# An antibody Fv against a bacterial SRPBCC domain

The target was a bacterial SRPBCC domain-containing protein. Its site spanned a stretch of strand, adjoining loops and short helical segments, mixing aromatic and aliphatic surfaces with histidines and acidic side chains. Every structure and every verdict on binding here came from computation, not experiment.

Target sequence: MAEYDWSQFHVRMYYLAPLNEVFRRFSTAAGLQSFFIHHATHSSAEGVNRAADEIVQTGDRYHWVYVHSLEHGGTFERVEPDRLVCFTFGHMKVNVSFRDLGQATEVDLHQTNCAIVDPERVWQHVNCRSCWIYFMTNLRSVLAGGPDLRDHDHPNWNDSVSIGFDPESGPGVPRRPTA

Starting Fv: VH: QVQLPESGPRLVKPSETLSLTCSVSGELIFNYKPYWTWIRQHPGKGLEWIGNINYFEAYSYSPSLKTRLTISIDTSKNQFYLRLNSATAADTAVYYCARLELIYIGRGLRYYGIDVWGQGTTVTVSS VL: DIVMTQSPLSLPVTPGEPASISCRSSQSLVYSEGNNLLDWYLQKPGQSPQLLIYLASNRFSGVPDRFSGSGSGTYFTLKISRVEAEDVGVYYCMQNLGHRDTFGQGTKVEIK

Structure prediction before any mutation:
Amino acid sequence: MAEYDWSQFHVRMYYLAPLNEVFRRFSTAAGLQSFFIHHATHSSAEGVNRAADEIVQTGDRYHWVYVHSLEHGGTFERVEPDRLVCFTFGHMKVNVSFRDLGQATEVDLHQTNCAIVDPERVWQHVNCRSCWIYFMTNLRSVLAGGPDLRDHDHPNWNDSVSIGFDPESGPGVPRRPTA
Amino acid sequence: QVQLPESGPRLVKPSETLSLTCSVSGELIFNYKPYWTWIRQHPGKGLEWIGNINYFEAYSYSPSLKTRLTISIDTSKNQFYLRLNSATAADTAVYYCARLELIYIGRGLRYYGIDVWGQGTTVTVSS
Amino acid sequence: DIVMTQSPLSLPVTPGEPASISCRSSQSLVYSEGNNLLDWYLQKPGQSPQLLIYLASNRFSGVPDRFSGSGSGTYFTLKISRVEAEDVGVYYCMQNLGHRDTFGQGTKVEIK
């Protein structure tokens, strides 16, 4: 039988924008803040802060604050200008590659080291993939001069995607009596 | 039965790093639902939330401690850690690790409560 | 940050009588669908804290029905309908709005 590889996934999108502009959206603090991160700080391995519009380098560290004041840190493991941005993402890794198609920029986001057993598989593969699609679709809007699709006004609302059935009826959560 | 024993040095010198370990038993820490939490209680005072972290290493820190605080997680050892740099006498407290568990989900709400606490460990910061 | 203020800070009680503790937040704790994101904890002498009430009014598993929570917005109340000797300890309210939890300063309940 064909085997789907649950340990990884690709999200591939095409943007009507120059390659260098799309690359900077994934490789600068200001860029990431425009579609994905609420507040981003990037610094060298020695702790020297990068400017908000400065492209990160291999070995740089990130500190990201998400819309609900959750924070996350990691490392840019490999950066090749206009070609590749690779960063840690918890125990997982994300490789973002860029290709100029002349009329469009191709972005291929490849996440690896996803858990292959339930229930972590659902969250690390399906949920992360859905969230990347959401944010990368938001980038399409922003690059076209459209609105930022994220909801910044409701700090307890999730501005990413939730996957699966309502936990009131799902396994591994407290059950409620049926009405 | 989930248990959260705290361990680490009970005496810390001023300006040094306060470091504690929470060893989770009865459950894998590699779990998408809970946040793993540190809380402290100063002598004769109330509870103070320090911060939490999940298996994905997403975290939230108390603003008053944020500049000195690191919470980390090692899913292979089933442990999470507290590091508080530049300790002062004001950091003397009983330190608890705890599980912030998803206890209710309704329409538009994912709600967490602290349903399991460690026994606490006293850390004294003095010369 | 949201400040949580409890009253009274000390509450001497007689077994068999009711007790009431209030908690005030500096901001509304109302969330979608009218849920109030407030919890109550009890720390008995020599023990770790334990969850009593979540979402302002729901008793956590194993909590006796003499405990009840009420309130909305910025003002909340924990009631013990008939205090028992085992109910002594420090009661804390905690706001759970956003990812920055904060506790009230505590109410010490003790036998007169």

Numbering runs sequentially along each chain. Binder residues are labeled VH or VL, and residues without a chain label belong to the target.

In the starting model, VH F56 and VH Y59 of CDR-H2 lay along the strand at E71 and H72, and framework residue VH K66 formed a salt bridge with E71. CDR-H1 faced the helix bearing E120 and W123, while VL reached H68, L70 and N156.

1. The first candidate carried VH Y32F/I103V. VH Y32 had packed against P119 and W123 and hydrogen-bonded to the latter, while VH I103 only grazed P174. With these mutations applied, contact with the target was predicted to weaken. The phenylalanine kept the packing but lost the hydrogen bond, the valine made no stable contact, and the pose shifted. Removing the hydroxyl was a plausible cause, though it was not tested alone.

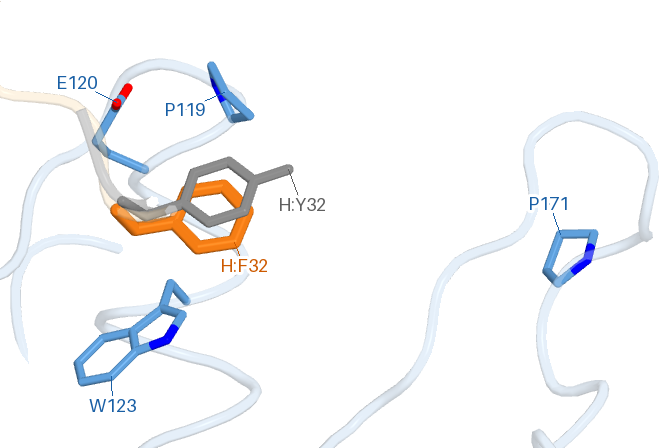
VH Y32F near P119, E120 and W123, with the old side chain gray, the new one orange and target residues blue, as in all close-ups. These views use one predicted model apiece and draw its polar contacts as dashes; the description keeps to bonds found in a majority of the models.

2. VH G106D was combined with VL G98H/H99Y. VH G106 had brushed E168, VL G98 had no stable partner, and VL H99 rested on H68 and L70. Owing to these changes, the modeled interaction was reinforced, and this became the best design so far. In a shifted pose, VL H98 packed against H68 and N156 and hydrogen-bonded to N156. VL Y99 kept L70, VH D106 grazed R175, and VH I105 reached D166. Putting a polar ring where there had been no side chain may have helped.

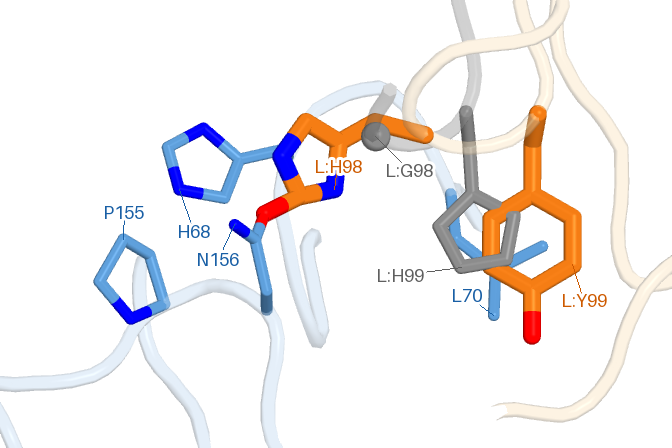
VL G98H/H99Y beside H68, L70, P155 and N156.

3. Next came VH N31K with VL N35Y. VH N31 had lain at the edge of E120, and VL N35 had no lasting target contact. Against the best design so far, the pair was predicted to lose heavily on binding. The lysine packed against E120 without forming a salt bridge, and the tyrosine found no partner. The pose moved and VH F30 lost H91, suggesting that the larger side chains disturbed their surroundings.

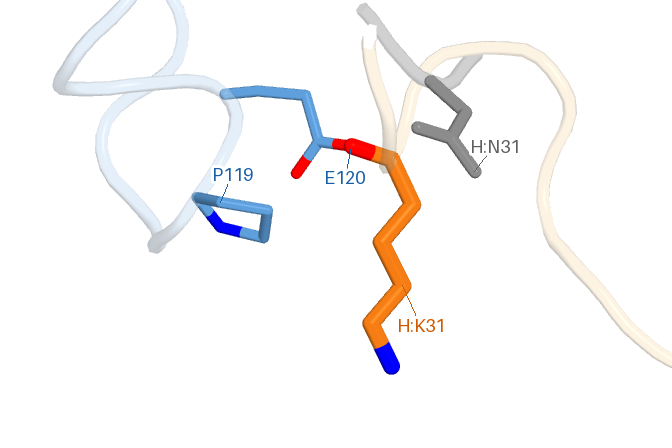
VH N31K next to P119 and E120.

4. VH F30L/R107E altered a ring that lay against H91, A115 and E120, and an arginine that skimmed P171. When both were applied, predicted contact weakened sharply. The leucine retained only E120, the glutamate had no stable partner, and VH Y55 also lost H91. A broad aromatic face probably bridged the target's loops and helix better than leucine could, although the charge reversal may have contributed.

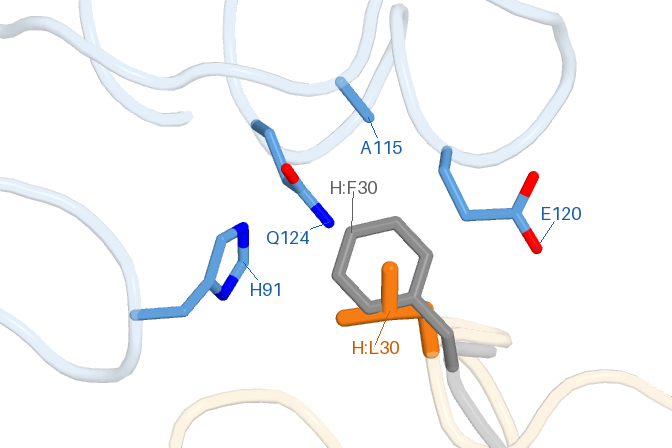
VH F30L among H91, A115, E120 and Q124.

5. This candidate carried VH F56M/E57G/R107T. VH F56 had packed against H72, F89, G90 and M92, with a backbone hydrogen bond to H72. VH E57 had grazed E71, H72 and G90, and VH R107 had grazed P171. The changes severely undermined the computed interaction. Methionine kept the backbone bond, F89 and M92, but the pose shifted, and VH Y55 lost W123 and VH A58 lost L70. The contacts did not single out a cause.

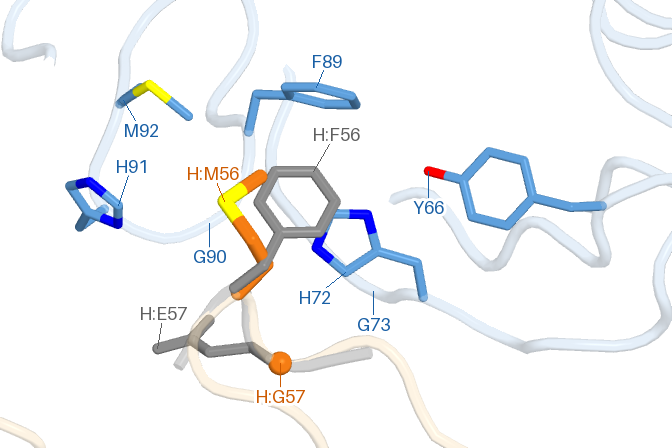
VH F56M/E57G near H72, F89, G90 and M92.

6. VH Y59R/R110L was paired with VL Y54H. VH Y59 had hydrogen-bonded to H63, paired its backbone with E71, and packed against E71 and H72. VH R110 had only brushed F165 and D166, and VL Y54 had brushed P177. The candidate was expected to bind far less well than the best design so far. No reliable pose emerged. Losing the well-connected VH Y59 ring was a likely, but unisolated, explanation.

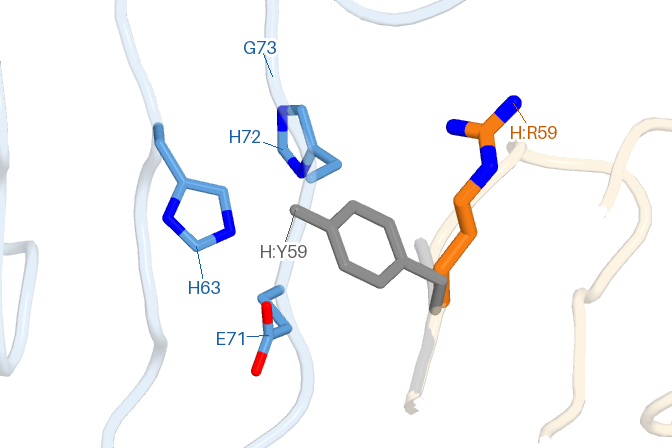
VH Y59R with H63, E71 and H72.

7. VH E57G/Y59K/R107T/R110K replaced the same tyrosine at H63, E71 and H72, along with three residues that touched the target only lightly. With these applied, predicted contact weakened greatly. Again the binder could not be placed with confidence. A flexible cation seemed a poor substitute for the ring despite the nearby acid E71, but both such candidates had also changed VH R110.

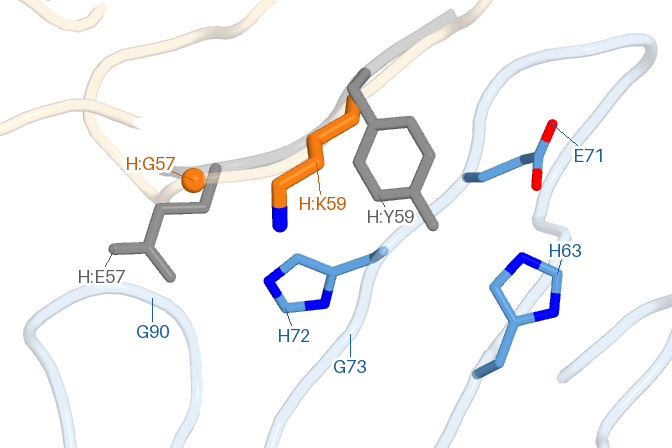
VH E57G/Y59K laid onto the earlier design's pose, near H63, E71 and H72.

8. VH Y32V was joined by VL R100K. In the best design so far, VH Y32 packed against P119, W123 and D166, and VL R100 just reached S69. The mutations undermined the modeled interaction. Valine touched E120 and W123 but neither P119 nor D166, and the lysine settled against S69. The pose shifted, and VL H98 lost its hydrogen bond to N156. Valine probably lacked the tyrosine's reach.

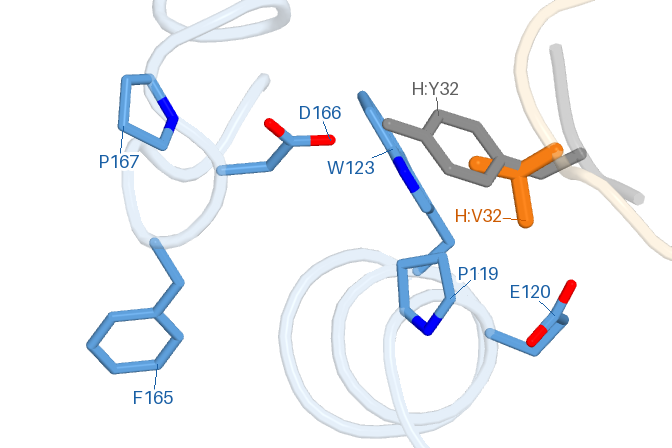
VH Y32V among P119, E120, W123 and D166.

9. VH S60M and VL N35L replaced a serine that skimmed S69 and an asparagine with no stable target contact. Against the best design so far, the pair was predicted to lose by a wide margin. No dependable pose was found, so contacts offered no explanation. Both substitutions at VL N35 had now accompanied large losses, hinting that it supported the shape of its loop.

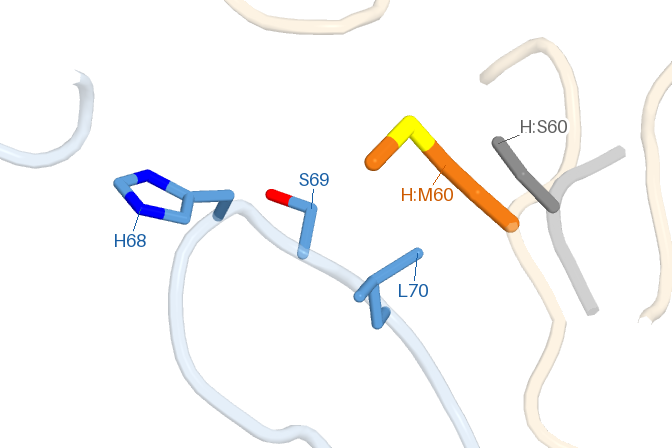
VH S60M beside H68, S69 and L70.

10. This candidate combined VH F56R/R110S with VL Y31D/F60V. VH F56 had occupied the patch at H72, F89 and M92, and VH R110 had grazed F165 and D166. VL Y31 had packed against N156 and hydrogen-bonded to its backbone, while VL F60 touched A179. Once the mutations were applied, predicted contact fell steeply. The model gave no trustworthy pose. Placing a charge on the largely nonpolar F89/M92 surface may have been costly, but three aromatic rings had gone at once.

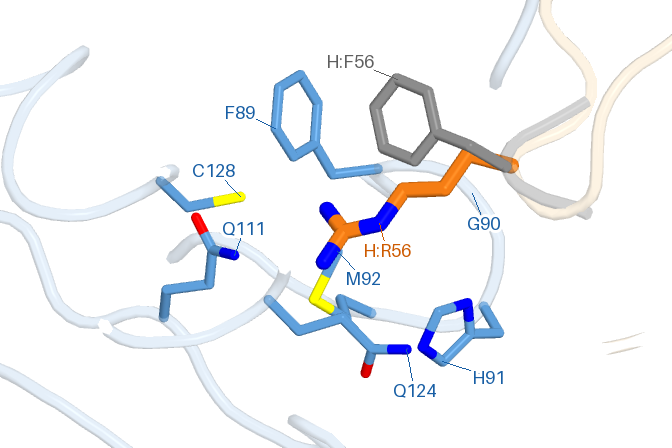
VH F56R laid onto the earlier design's pose, near F89, G90, H91 and M92.

11. VH Y104W and VL Y31F changed two tyrosines, which had packed against and hydrogen-bonded to R175 and N156, respectively. The computed interaction was essentially undisturbed, and the mutations were not carried forward. In a shifted pose, the tryptophan lay against W123, G164 and D166, and the phenylalanine against N156 and W157. New packing may have offset the lost hydrogen bonds.

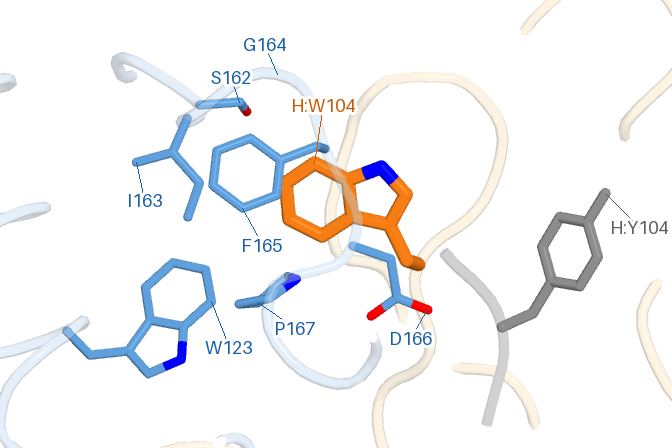
VH Y104W near W123, G164 and D166, with the old binder laid onto the new pose.

12. VH F56M/A58M changed the ring at H72, F89, G90 and M92, and an alanine resting on L70. The pair was predicted to win on binding and became the best design so far. VH M56 kept F89, M92 and the backbone bond to H72, while VH M58 spread across Y66, L70 and H72. Since VH F56M had also appeared in the much weaker candidate 5, the longer nonpolar side chain at VH 58 was the likelier source of the gain, perhaps by covering H72 in the ring's place.

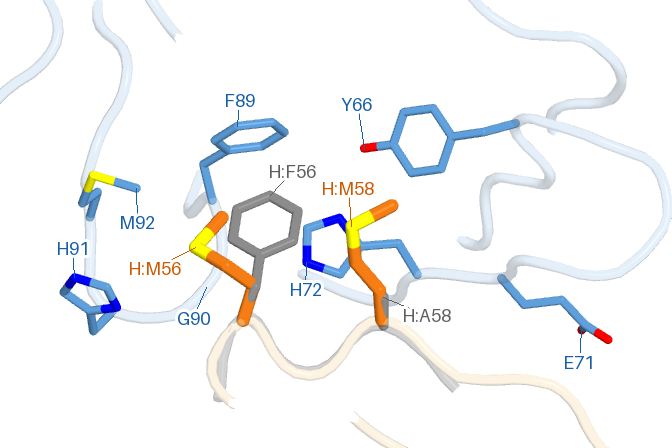
VH F56M/A58M against Y66, H72, F89 and M92.

13. VH Y35A/M56F/Y59F was combined with VL H98Q. VH Y35 had rested on L70, VH M56 on F89 and M92, and VH Y59 on E71 and H72 with its hydrogen bond to H63. VL H98 by now only grazed P155 and N156. With these changes applied, predicted contact weakened. Alanine lost L70, VH F59 lost the H63 bond, and the glutamine made only light contacts. In the shifted pose, VH F56 left F89 and reached H91, Q124 and C128. Any of these changes could have contributed.

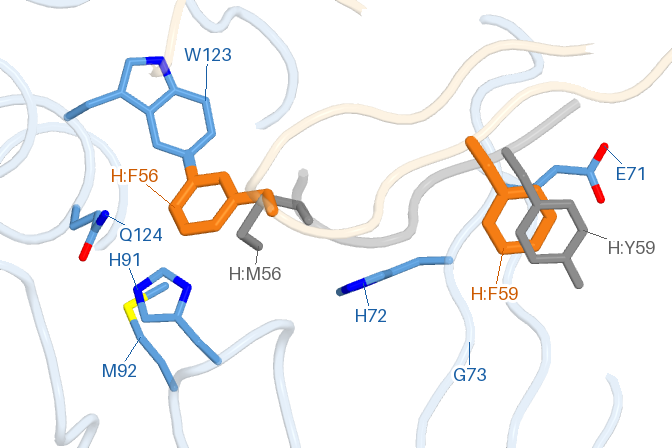
VH M56F/Y59F near E71, H72, H91, M92 and Q124.

14. VH Y35F and VL L37Y replaced the tyrosine on L70 and a leucine without a stable target partner. They reinforced the modeled interaction, giving a new best design so far. Phenylalanine kept L70, which suggested that the ring, rather than its hydroxyl, suited this aliphatic partner. VL Y37 made no lasting contact, yet VL Y31 gained a hydrogen bond to H68, VL H98 packed against H68, and VL R100 against S69. The benefit may have come indirectly, from the seating of the VL loops.

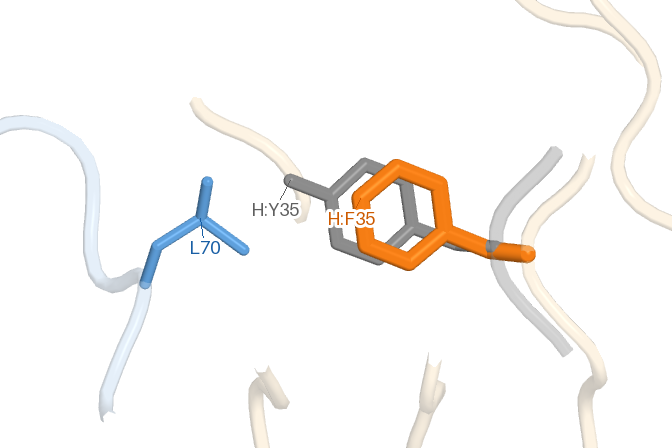
VH Y35F beside L70.

15. VH N31I/Y32V altered the asparagine grazing E120 and the tyrosine that packed against P119 and W123 and hydrogen-bonded to W123. Against the best design so far, the candidate was predicted to lose on binding. Isoleucine packed against E120 but could not hydrogen-bond through its side chain, and valine kept only its packing with W123. The pose shifted, and VH F30 lost H91 and A115. Every replacement of VH Y32 had accompanied a decline, suggesting that both its ring and its hydroxyl mattered.

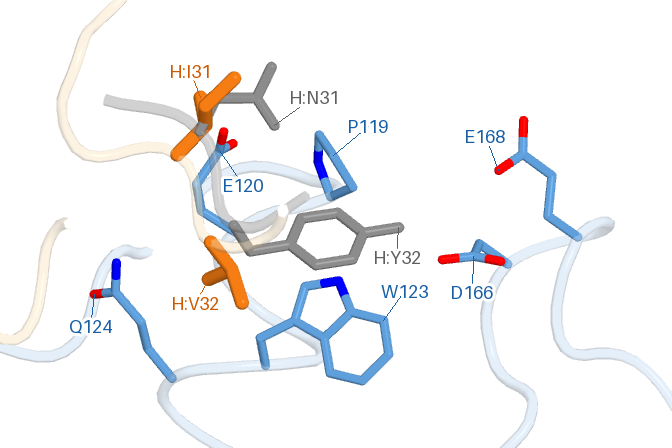
VH N31I/Y32V near P119, E120 and W123.

16. VH N31T/E57G/R107P was joined by VL Y37W. VH N31 had grazed E120, VH E57 had skimmed E71, H72 and G90, VH R107 had packed against P171, and VL Y37 had no stable partner. With these applied, predicted contact strengthened, and the mutations were kept. Threonine hydrogen-bonded to E120, which neither lysine nor isoleucine had done. Glycine still skimmed the strand, proline gave up P171, and tryptophan brushed N156. VL Y31 gained P155 and VL E33 gained W157. The short hydroxyl side chain plausibly suited the carboxylate, though credit could not be assigned to one mutation.

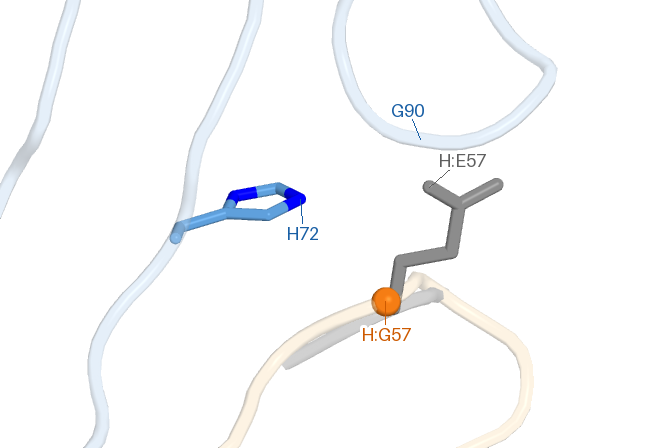
VH E57G near H72 and G90.

Candidate 16 was the best design overall, with a confidently modeled interface and predicted binding far better than at the start. It carried VH N31T/Y35F/F56M/E57G/A58M/G106D/R107P and VL L37W/G98H/H99Y.

Final Fv: VH: QVQLPESGPRLVKPSETLSLTCSVSGELIFTYKPFWTWIRQHPGKGLEWIGNINYMGMYSYSPSLKTRLTISIDTSKNQFYLRLNSATAADTAVYYCARLELIYIDPGLRYYGIDVWGQGTTVTVSS VL: DIVMTQSPLSLPVTPGEPASISCRSSQSLVYSEGNNWLDWYLQKPGQSPQLLIYLASNRFSGVPDRFSGSGSGTYFTLKISRVEAEDVGVYYCMQNLHYRDTFGQGTKVEIK

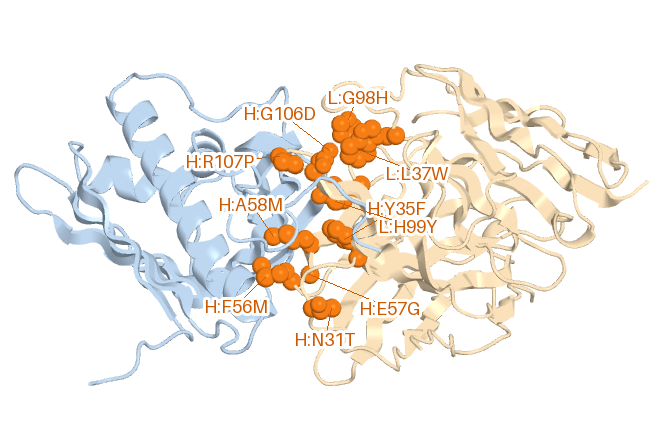
The whole final complex, with the target pale blue, the binder pale orange and side chains that differ from the start as orange spheres.

The predictions favored a binder anchored on the E71/H72 strand through backbone hydrogen bonds from VH 56 and VH 59. Tyrosine at VH 59 added a bond to H63, and lysine at VH 66 paired with E71. Methionines at VH 56 and VH 58 together covered F89, M92, Y66 and H72, while rings at VH 35 and VL 99 covered L70. At the E120/W123 helix, the preferred set was phenylalanine at VH 30, a small hydrogen-bond donor at VH 31 and tyrosine at VH 32. CDR-H3 and CDR-L1 supplied more variable outer contacts.

The predictions disfavored smaller side chains at VH 30 and VH 32, alanine at VH 35, positive charges at VH 31, VH 56 and VH 59, and replacement of VL N35 or VH R110, despite how little those two touched the target. Because mutations always came in groups, each of these preferences remained an inference.